The target is dephospho-CoA kinase from Bacillota: MTVLGITGPTGAGKTTLLREVENLGGGVIDCDEVYHQLLEGDSALQEALEKEFGPLREGTGPIDRKRLGAIVFGDAGKLEALNAIAWRAVVERTQELLQAHRAQGKVLAAVDAIALLECPLRELCQLTVAVLAPPEVRVKRIMAREGISQDYAWARVRAQKPDEYFSQNCDYTLVNDCSTPEEFSQKVRKFLKEALS

The starting binder is an antibody Fv: VH: QVQLQQSGPRLVRPSQTLSLTCAISGDSVSSLFVTWSWIRQSPSRGLEWLGRTSYQSKWLDDYAVSVKSRITVNPDTSRNQFTLQLNSVTPEDTALYYCAREQHNQFLGLDAFLYWGQGTLVTVSS VL: QSALTQPASVSGSPGQSITISCTGTSSDMGKNDPVSWYQQHPDKAPKVLLYEVDVRPSGVSSRFSGSKSGNTASLTISGLQAEDQADYHCSSVGSGGLDVFGGGTKLTVL

Folding the sequences together gives this model.
């Protein structure tokens, strides 16, 4: 099974690449969603966080993310501990999901993570792809998705790694400078045909 | 524990360059997910954010429109500090100057100035 | 002139609750944008009380609470104490994605 690692700044269009992988019959794993799902219901992650930081849940409920944030806020050592616990859990769950896709006979899987290049998830991938887009396009998508102001969306975009960071550290780069989602979908299909041949 | 220690002159003459230094202990100036800012305070303007620098595989700078033509914020990784340079000062630049660290975390949405320097009162006069 | 509008002063008696408002335009304080609050005693640097509208860092009293409705954020101090006498500043993201502060509010405890 070929594992395609997908990364890039928020709002660039990584979802289109994931959808086209699914259309080819491939498995898709959104690691940001995996992290949120683990916080909501994975007892191993929840127990590890509470062992490190004290009580964070009501009974068997989800991790209180605001409480966790308040505990680690301004403490570099606690933030490092949080990141280590979180990445271990996400990597383990991603490996389980990849194994399940292999057991189903899939020949392609995609792993999407914004921090792919900074964590052990990269080592699970045979190919890496950076999905980039003009900052104006990303701002509009972030505003629509999150309901935040244009000024705050620009702050989010400016706080992200530059395009060169992604393009220099990935095997391939896809630029979403297209007018329509279908134009980008066609670019993605061409890429997948070429990269997987 | 993160601490910010400021240094620099308290008196600057009009038309000269104001230069302040913020030394960092307990963290690195090149740490990810933080920004290093200069903020000043005067009775007439309250708190005024001036500019920042941050490391995101390269150094990125942002400056307030009011001072953009005159300001530079410079990181120094070898001394683990960052500096403010404000050129062509006038008496209206008289203020209490602070350096501050803004924490940013994409997973938790943290954006606040948690660590502040002790403040440096700078007077601009002849 | 500050991008965020705060009252210049407020006052209250010990034990009362007071509220300090912070209002911006939709570009300087969007509906879902973050807001931070800072307490500043005389001759001291500001200290964060709240971030993300209503989240208290460890060590900040539960007497401090925050809320936001539309383009107006509020800091509420319950059970007012003499030591709460200070200046209070709000902050958010303003034009160009740059940090902005309110003009500050002087709280007097009577």
């Amino acid at each position: 099974m070929t594992v395609l690692g997908i990364t890039g700044p928020t709002g660039a269009g990584k979802t289109t690449l994931l959808r086209e992988v699914e259309n080819l019959g491939g498995g898709v794993i959104d690691c940001d969603e995996v992290y949120h799902q683990l916080l909501e219901g994975d007892s191993a992650l929840q127990e590890a966080l509470e062992k490190e930081f004290g009580p964070l849940r009501e009974g068997t409920g989800p991790i209180d993310r605001k409480r966790l944030g308040a505990i680690v806020f301004g403490d570099a050592g606690k933030l490092e501990a949080l990141n280590a616990i979180a990445w271990r859990a996400v990597v383990e769950r991603t490996q389980e999901l990849l194994q399940a896709h292999r057991a189903q006979g899939k020949v392609l899987a995609a792993v999407d993570a914004i921090a792919l290049l900074e964590c052990p998830l990269r080592e699970l991938c045979q190919l890496t792809v950076a999905v980039l887009a003009p900052p104006e396009v990303r701002v509009k998508r972030i505003m629509a998705r999150e309901g935040i102001s244009q000024d705050y969306a620009w702050a989010r975009v400016r706080a992200q790694k530059p395009d060169e960071y992604f393009s220099q550290n990935c095997d391939y780069t896809l630029v979403n400078d297209c007018s329509t989602p279908e134009e980008f979908s066609q670019k993605v299909r061409k890429f997948l045909k070429e990269a997987l041949s | 524990q993160v601490q910010l220690q400021q240094s620099g002159p308290r008196l600057v003459r009009p038309s000269q360059t104001l230069s302040l230094t913020c030394a960092i202990s307990g963290d690195s100036v090149s740490s990810l997910f933080v920004t290093w800012s200069w903020i000043r305070q005067s009775p007439s303007r309250g708190l005024e954010w001036l500019g920042r620098t941050s490391y995101q595989s390269k150094w990125l700078d942002d400056y307030a429109v009011s001072v953009k033509s005159r300001i530079t914020v410079n990181p120094d990784t070898s001394r683990n500090q960052f500096t403010l340079q404000l050129n062509s000062v006038t008496p209206e630049d008289t203020a209490l100057y602070y350096c501050a660290r803004e924490q940013h975390n994409q997973f938790l949405g943290l954006d606040a100035f948690l660590y502040w320097g002790q403040g440096t009162l700078v007077t601009v006069s002849s | 002139q500050s991008a965020l509008t705060q009252p210049a002063s407020v006052s209250g008696s010990p034990g009362q609750s007071i509220t300090i408002s912070c209002t911006g335009t939709s570009s300087d304080m969007g509906k879902n944008d973050p807001v931070s609050w800072y307490q500043q005693h005389p001759d001291k640097a500001p200290k964060v009380l709240l971030y993300e509208v209503d989240v208290r860092p460890s060590g900040v009293s539960s007497r401090f609470s925050g809320s936001k409705s539309g383009n107006t954020a509020s800091l509420t101090i319950s059970g007012l104490q003499a030591e709460d006498q200070a200046d209070y500043h709000c902050s958010s993201v303003g034009s160009g994605g740059l940090d902005v502060f309110g003009g500050g509010t002087k709280l007097t405890v009577l």

The site spans a largely hydrophobic patch around target Leu68, Phe73, Leu82 and Trp87, and a more polar stretch from Glu146 to Tyr165. Binder residues are marked heavy or light, and all others belong to the target. Numbering runs sequentially along each chain. Every structure and outcome here is a computed prediction, not a lab result.

Do heavy Gln56→Val, heavy Gln106→Ile and light Ser95→Arg help or hurt? They sit in CDR-H2, H3 and L3 of a starting design that has no reliable pose.

Prediction: They hurt. The pose remains uncertain, so contacts cannot say why.

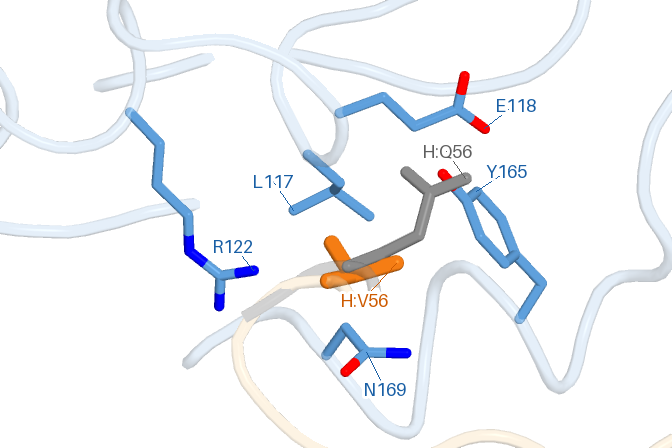
Heavy Gln56→Val (old side chain gray, new orange), with the old binder overlaid on the new pose near target Glu118 and Tyr165 (blue). Here and below, any dashes link polar atoms that lie close in one sampled model; the text goes by what most predictions agree on, which may be fewer bonds.

How does heavy Leu108→Val, in CDR-H3, affect complex formation? The leucine's contacts are unknown.

Prediction: Complex formation is strongly favoured, and this becomes the working design. A defined pose appears, with valine against Leu68, Gly69 and Leu82. This hydrophobic spot probably suits a shorter side chain than leucine.

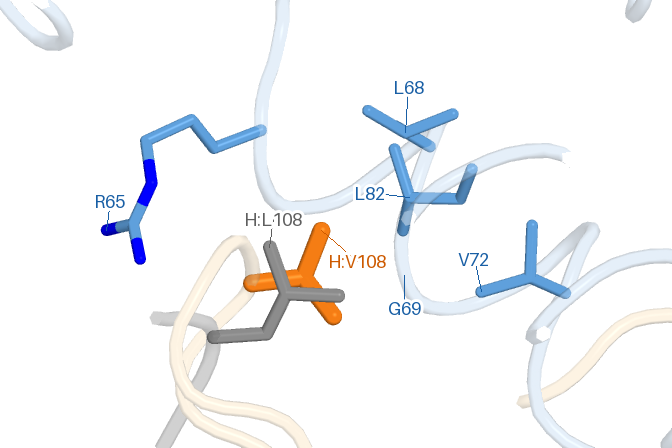
Heavy Leu108→Val beside target Leu68, Gly69 and Leu82.

Do heavy Gln56→Arg and light Asp28→Asn help or harm binding? The glutamine hydrogen-bonds to the Ala159 backbone and touches Lys161; the CDR-L1 aspartate lies near Asp151.

Prediction: They help greatly, and both are kept. Arginine retains the glutamine's contacts, asparagine rests against Asp151, and neighbouring light Ser27 gains backbone hydrogen bonds to Ser149 and Asp151. Relief of charge repulsion is plausible, though neither change is tested alone.

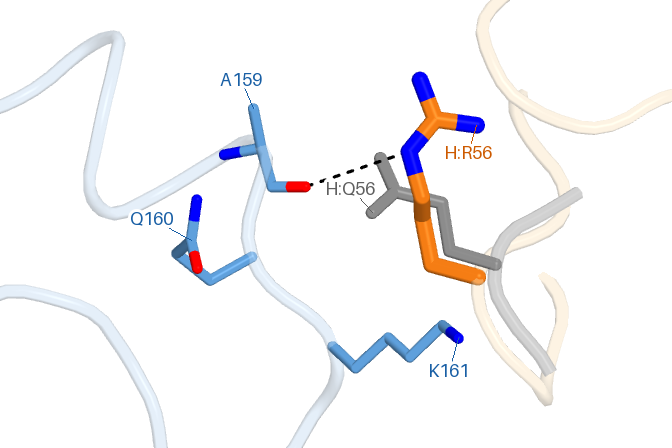
Heavy Gln56→Arg beside target Ala159, Gln160 and Lys161.

Does heavy Phe33→Arg strengthen binding? This CDR-H1 phenylalanine has no consistent target contact.

Prediction: No, binding stays about the same, and the change is set aside. Arginine finds no steady partner either.

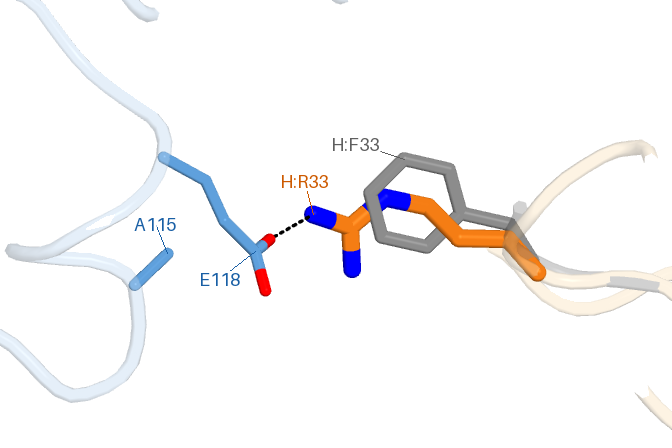
Heavy Phe33→Arg with target Ala115 and Glu118.

Is binding better after heavy Val108→Asn, light Val55→Trp and light Pro57→Leu? The heavy valine meets Leu68, Gly69 and Leu82. In CDR-L2, the valine touches Lys66 and Ala70, and the proline Phe73.

Prediction: No, it is far worse. Asparagine and leucine lose steady contact, and tryptophan keeps only Lys66. A polar amide likely suits the hydrophobic spot poorly, but all three changes may contribute.

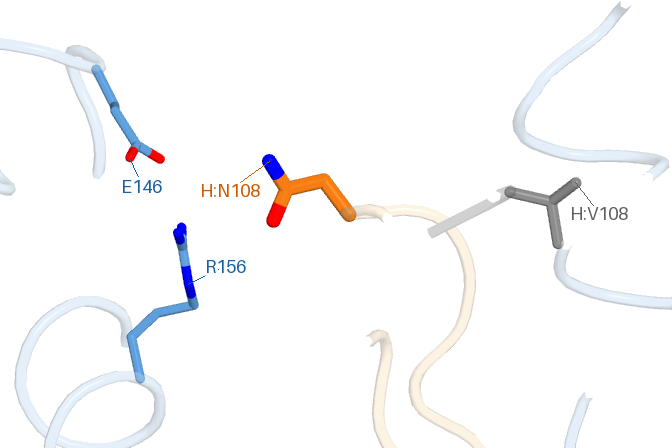
Heavy Val108→Asn, with the old binder overlaid on the new pose near target Glu146 and Arg156.

How would you rate heavy Arg52→Leu, heavy Val108→Ile and light Asp33→Ser? The CDR-H2 arginine grazes Arg158, the valine occupies its hydrophobic spot, and the CDR-L1 aspartate hydrogen-bonds to Ser149's side chain and backbone.

Prediction: They hurt badly. Leucine still grazes Arg158, but isoleucine loses Leu82 and serine loses the bond to the Ser149 backbone. Isoleucine may be too bulky here, and serine too short.

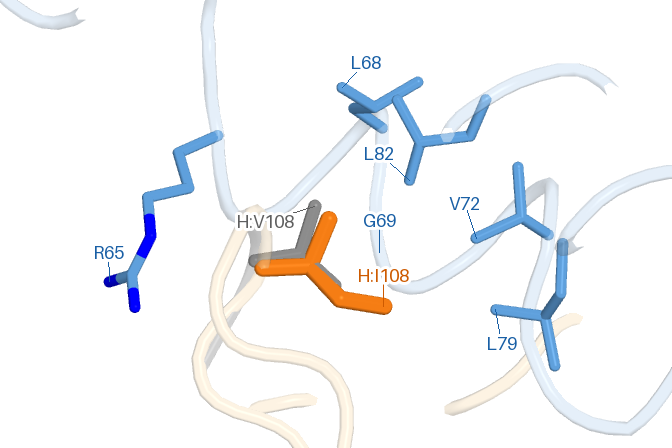
Heavy Val108→Ile among target Leu68, Gly69 and Leu82.

What does light Leu98→Ile do to complex formation? This CDR-L3 leucine lies against Arg158.

Prediction: Complex formation is disfavoured. Isoleucine loses that contact, and light Gly96 loses its backbone hydrogen bond to Asp151, though light Ser95 gains one. Branching closer to the backbone probably leaves the side chain poorly shaped to reach Arg158.

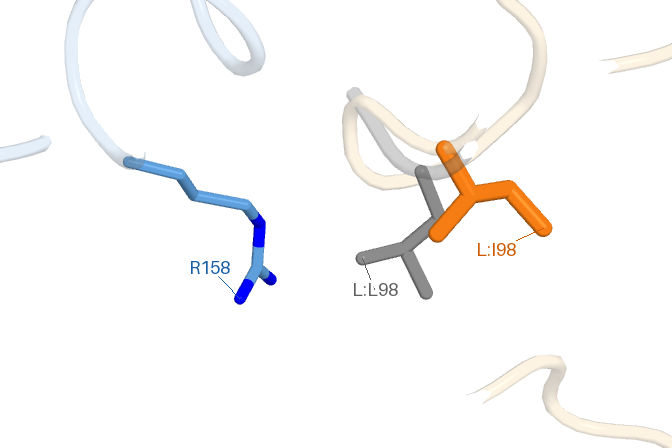
Light Leu98→Ile with target Arg158.

Do heavy Ser57→Asp, heavy Lys58→Asn and light Tyr51→Leu help or harm? In CDR-H2, the serine touches Tyr165, while the lysine touches Pro162 and pairs with Glu164. The framework tyrosine meets Phe73 and hydrogen-bonds to the Gly69 and Ala70 backbones.

Prediction: They harm binding. Aspartate keeps Tyr165 and leucine keeps Phe73, but asparagine only brushes Pro162. Losing the lysine's salt bridge and the tyrosine's hydrogen bonds may explain the drop.

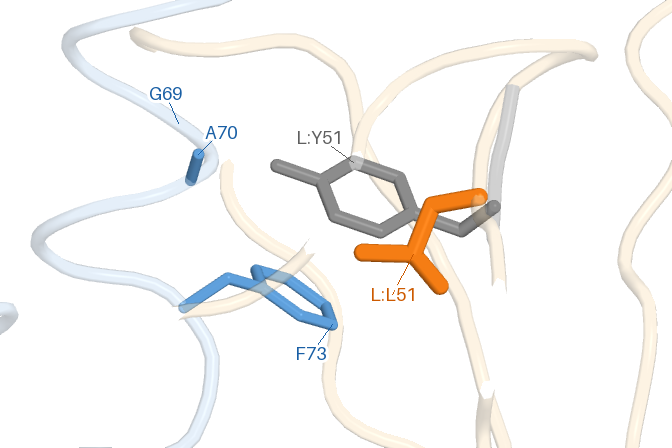
Light Tyr51→Leu beside target Gly69, Ala70 and Phe73.

Do heavy Lys58→His and heavy Phe107→Glu strengthen binding? The lysine meets Pro162 and Glu164. The CDR-H3 phenylalanine nestles among Tyr35, Leu82, Asn83, Ala86 and Trp87, its backbone hydrogen-bonded to Tyr35 and Arg65.

Prediction: No, binding gets much weaker. Histidine keeps Pro162 without the salt bridge, and glutamate ends up elsewhere, skimming Ile114, Ala159 and Gln160. Burying a charge in the ring's largely nonpolar pocket is probably too costly.

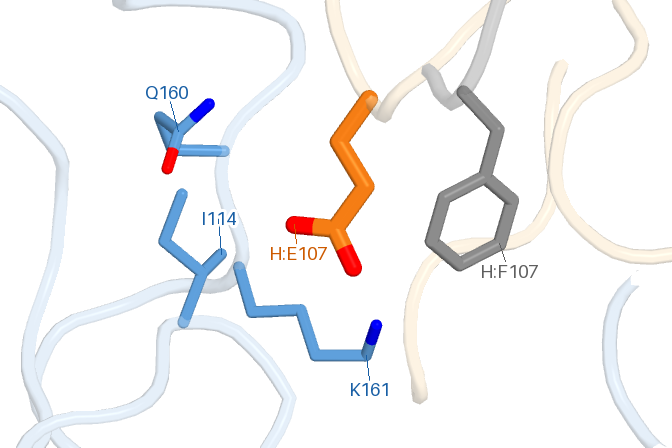
Heavy Phe107→Glu, with the old binder overlaid on the new pose near target Ile114, Gln160 and Lys161.

Is binding better after heavy Leu114→Gln and light Ser95→Pro? The CDR-H3 leucine touches Phe73 and Gly74; the serine just reaches Asp151.

Prediction: Not better, essentially unchanged, and neither is kept. Glutamine holds on to Phe73, and proline remains as marginal to the interface as serine.

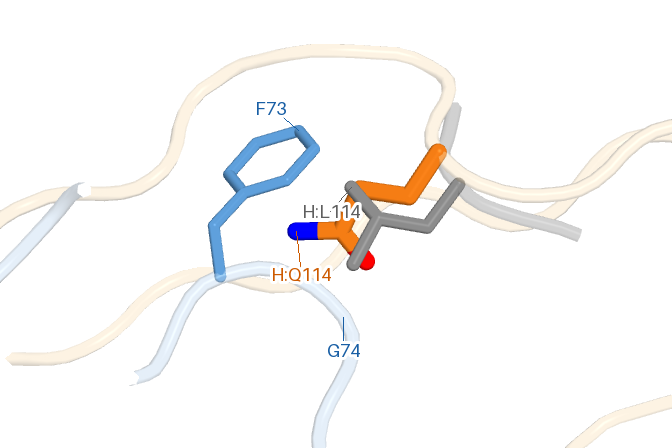
Heavy Leu114→Gln beside target Phe73 and Gly74.

On its own, is heavy Leu114→Gln helpful, harmful or neutral at that Phe73 and Gly74 contact?

Prediction: Neutral, so the working design stands. Glutamine again keeps Phe73 while heavy Tyr115 picks up Gly74, which may compensate. This position seems to tolerate a polar side chain.

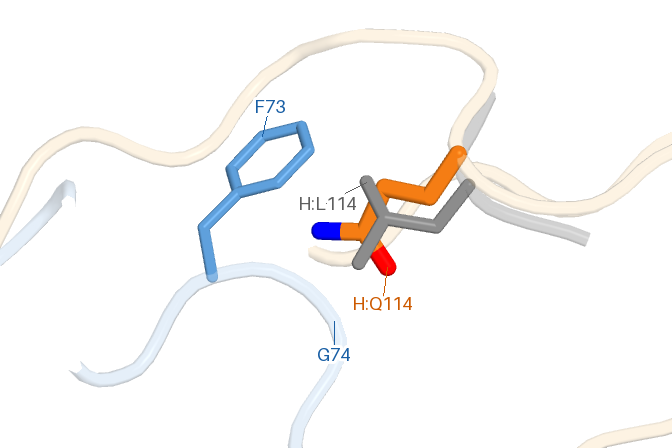
Heavy Leu114→Gln alone, with target Phe73 and Gly74.

How does complex formation respond to heavy Phe107→Ile and light Asn32→Val? The phenylalanine occupies the pocket by Trp87. The CDR-L1 asparagine hydrogen-bonds to the Glu146 and Gly147 backbones and touches Ile148.

Prediction: It is disfavoured. Isoleucine keeps Tyr35, Leu82 and Asn83 but misses Ala86 and Trp87, and valine retains only Ile148. Hydrophobicity alone probably cannot replace the ring's reach or the amide's hydrogen bonds, though this variant does not separate the two.

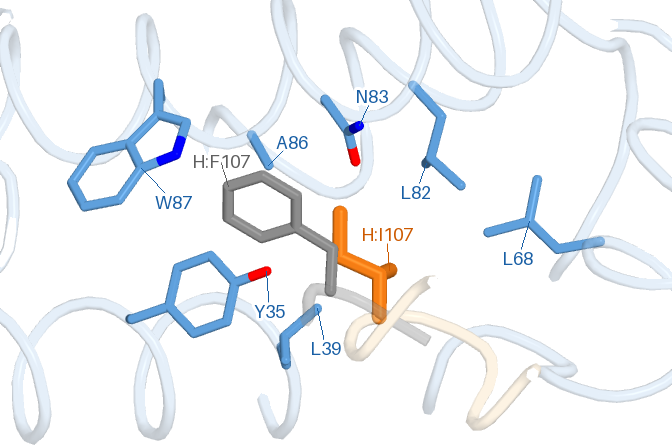
Heavy Phe107→Ile among target Tyr35, Leu82, Asn83, Ala86 and Trp87.

Do heavy Asn105→Gly, light Pro34→Ser and light Val93→Leu help or harm? The CDR-H3 asparagine touches Leu79 and hydrogen-bonds to Asn83. The CDR-L1 proline meets Tyr152, and the CDR-L3 valine meets Asp151 and Tyr152.

Prediction: They harm binding severely. Glycine loses both contacts, serine keeps Tyr152, and leucine trades Asp151 for Ala155. The missing amide and rearranged contacts around Asp151 could both matter.

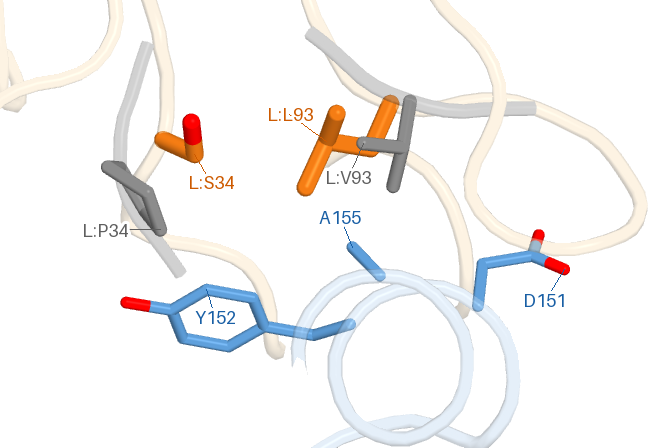
Light Val93→Leu and Pro34→Ser with target Asp151, Tyr152 and Ala155.

Do light Asp33→Asn, light Ser58→Ala and light Gly97→Ser strengthen binding? The aspartate hydrogen-bonds to Ser149, the CDR-L2 serine shares a backbone hydrogen bond with Ala70, and the CDR-L3 glycine skims Asp151, Trp154, Ala155 and Arg158.

Prediction: No, binding weakens sharply. Asparagine has no steady contact, while alanine and serine merely brush Ala70 and Ala159, respectively. Ser149 may prefer a carboxylate partner, or the glycine's position may lack room for a side chain.

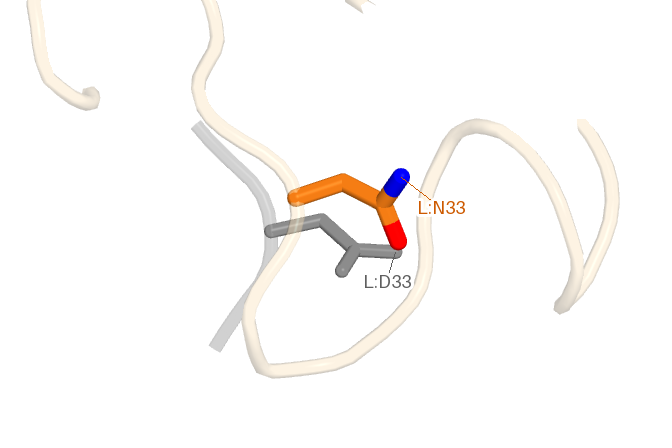
Light Asp33→Asn, with the old binder overlaid on the new pose and no target residue close enough to draw.

Is binding better after light Ser26→Phe and light Asp54→Gly? The CDR-L1 serine grazes Ser149, and the CDR-L2 aspartate forms a salt bridge with Lys66.

Prediction: No, it is worse. Phenylalanine gains nothing over serine, and glycine gives up the salt bridge, which seems the likelier cause.

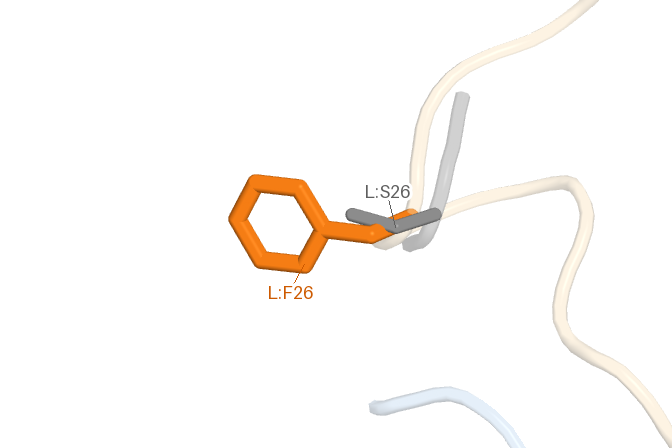
Light Ser26→Phe, with no target residue close enough to draw.

How would you rate heavy Leu32→Asp, heavy Phe33→Arg and heavy Gly109→Pro? Neither CDR-H1 residue has a steady contact, and the CDR-H3 glycine just reaches Arg65.

Prediction: They help, and all three join the working design. Proline brushes Arg65 and Gly69, and heavy Leu110 gains contact with Gly69. Arginine remains unpartnered, while aspartate sits near the like-charged Glu118. These contacts explain little, though proline may stiffen the loop in a useful shape.

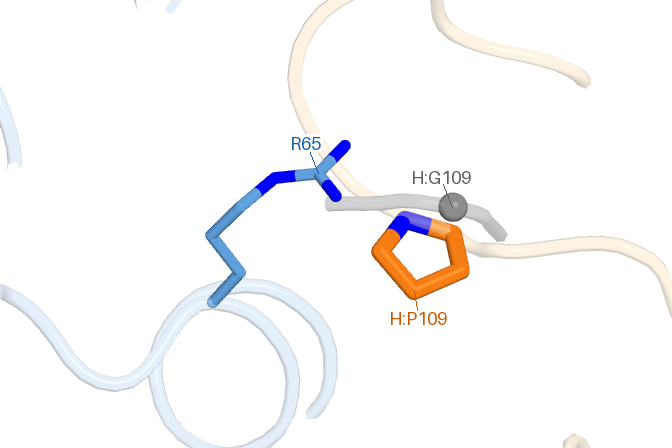
Heavy Gly109→Pro beside target Arg65.

What do heavy Asp32→Trp, heavy Lys58→Glu and light Ser27→His do to complex formation? The aspartate lies near Glu118, the lysine touches Pro162, and the serine's backbone hydrogen-bonds to Ser149 and Asp151.

Prediction: It is disfavoured. Tryptophan rests against Glu118 and Lys161, and the other two positions keep their partners, so the contacts offer no clear reason. The new glutamate may be repelled by Glu164.

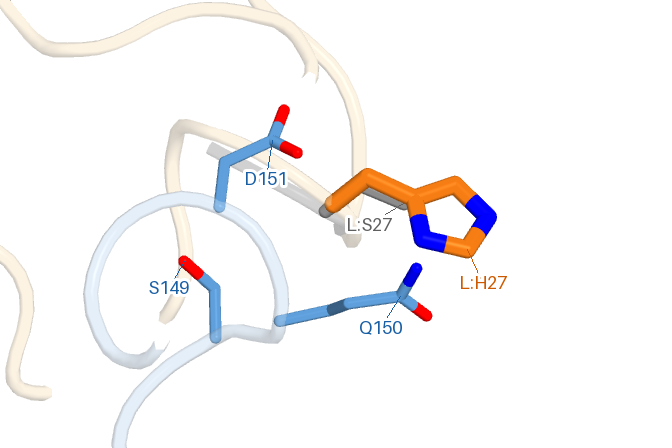
Light Ser27→His beside target Ser149, Gln150 and Asp151.

The best design overall carries heavy Leu32→Asp, Phe33→Arg, Gln56→Arg, Leu108→Val and Gly109→Pro, plus light Asp28→Asn. It has a confidently modelled interface and ranks far above the start.

Its sequence is: VH: QVQLQQSGPRLVRPSQTLSLTCAISGDSVSSDRVTWSWIRQSPSRGLEWLGRTSYRSKWLDDYAVSVKSRITVNPDTSRNQFTLQLNSVTPEDTALYYCAREQHNQFVPLDAFLYWGQGTLVTVSS VL: QSALTQPASVSGSPGQSITISCTGTSSNMGKNDPVSWYQQHPDKAPKVLLYEVDVRPSGVSSRFSGSKSGNTASLTISGLQAEDQADYHCSSVGSGGLDVFGGGTKLTVL

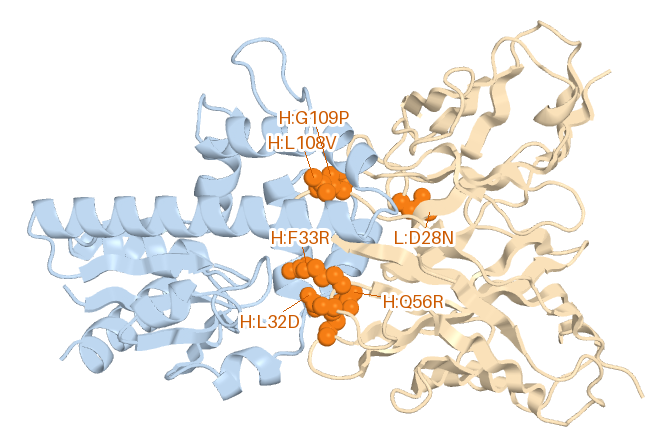
The whole final complex, with the target pale blue, the binder pale orange and side chains that differ from the start as orange spheres.

So what does this target want? On the hydrophobic patch, the predictions favour a CDR-H3 with compact valine at heavy 108, phenylalanine at heavy 107 and asparagine at heavy 105 to bond with Asn83. Light Tyr51 adds packing against Phe73, and light Asp54 pairs with Lys66. Along the polar stretch, they favour hydrogen bonds from light Asn32 and light Asp33, a neutral residue at light 28, and leucine at light 98 against Arg158. Proline at heavy 109 is favoured together with the two CDR-H1 changes.

The predictions discourage polar or charged replacements at heavy 107 and 108, an acid at light 28 facing Asp151, and giving up heavy Lys58. Most of this rests on grouped changes. The cleanest evidence comes from heavy 108 and light 98, where even swapping one aliphatic side chain for another shifts predicted binding.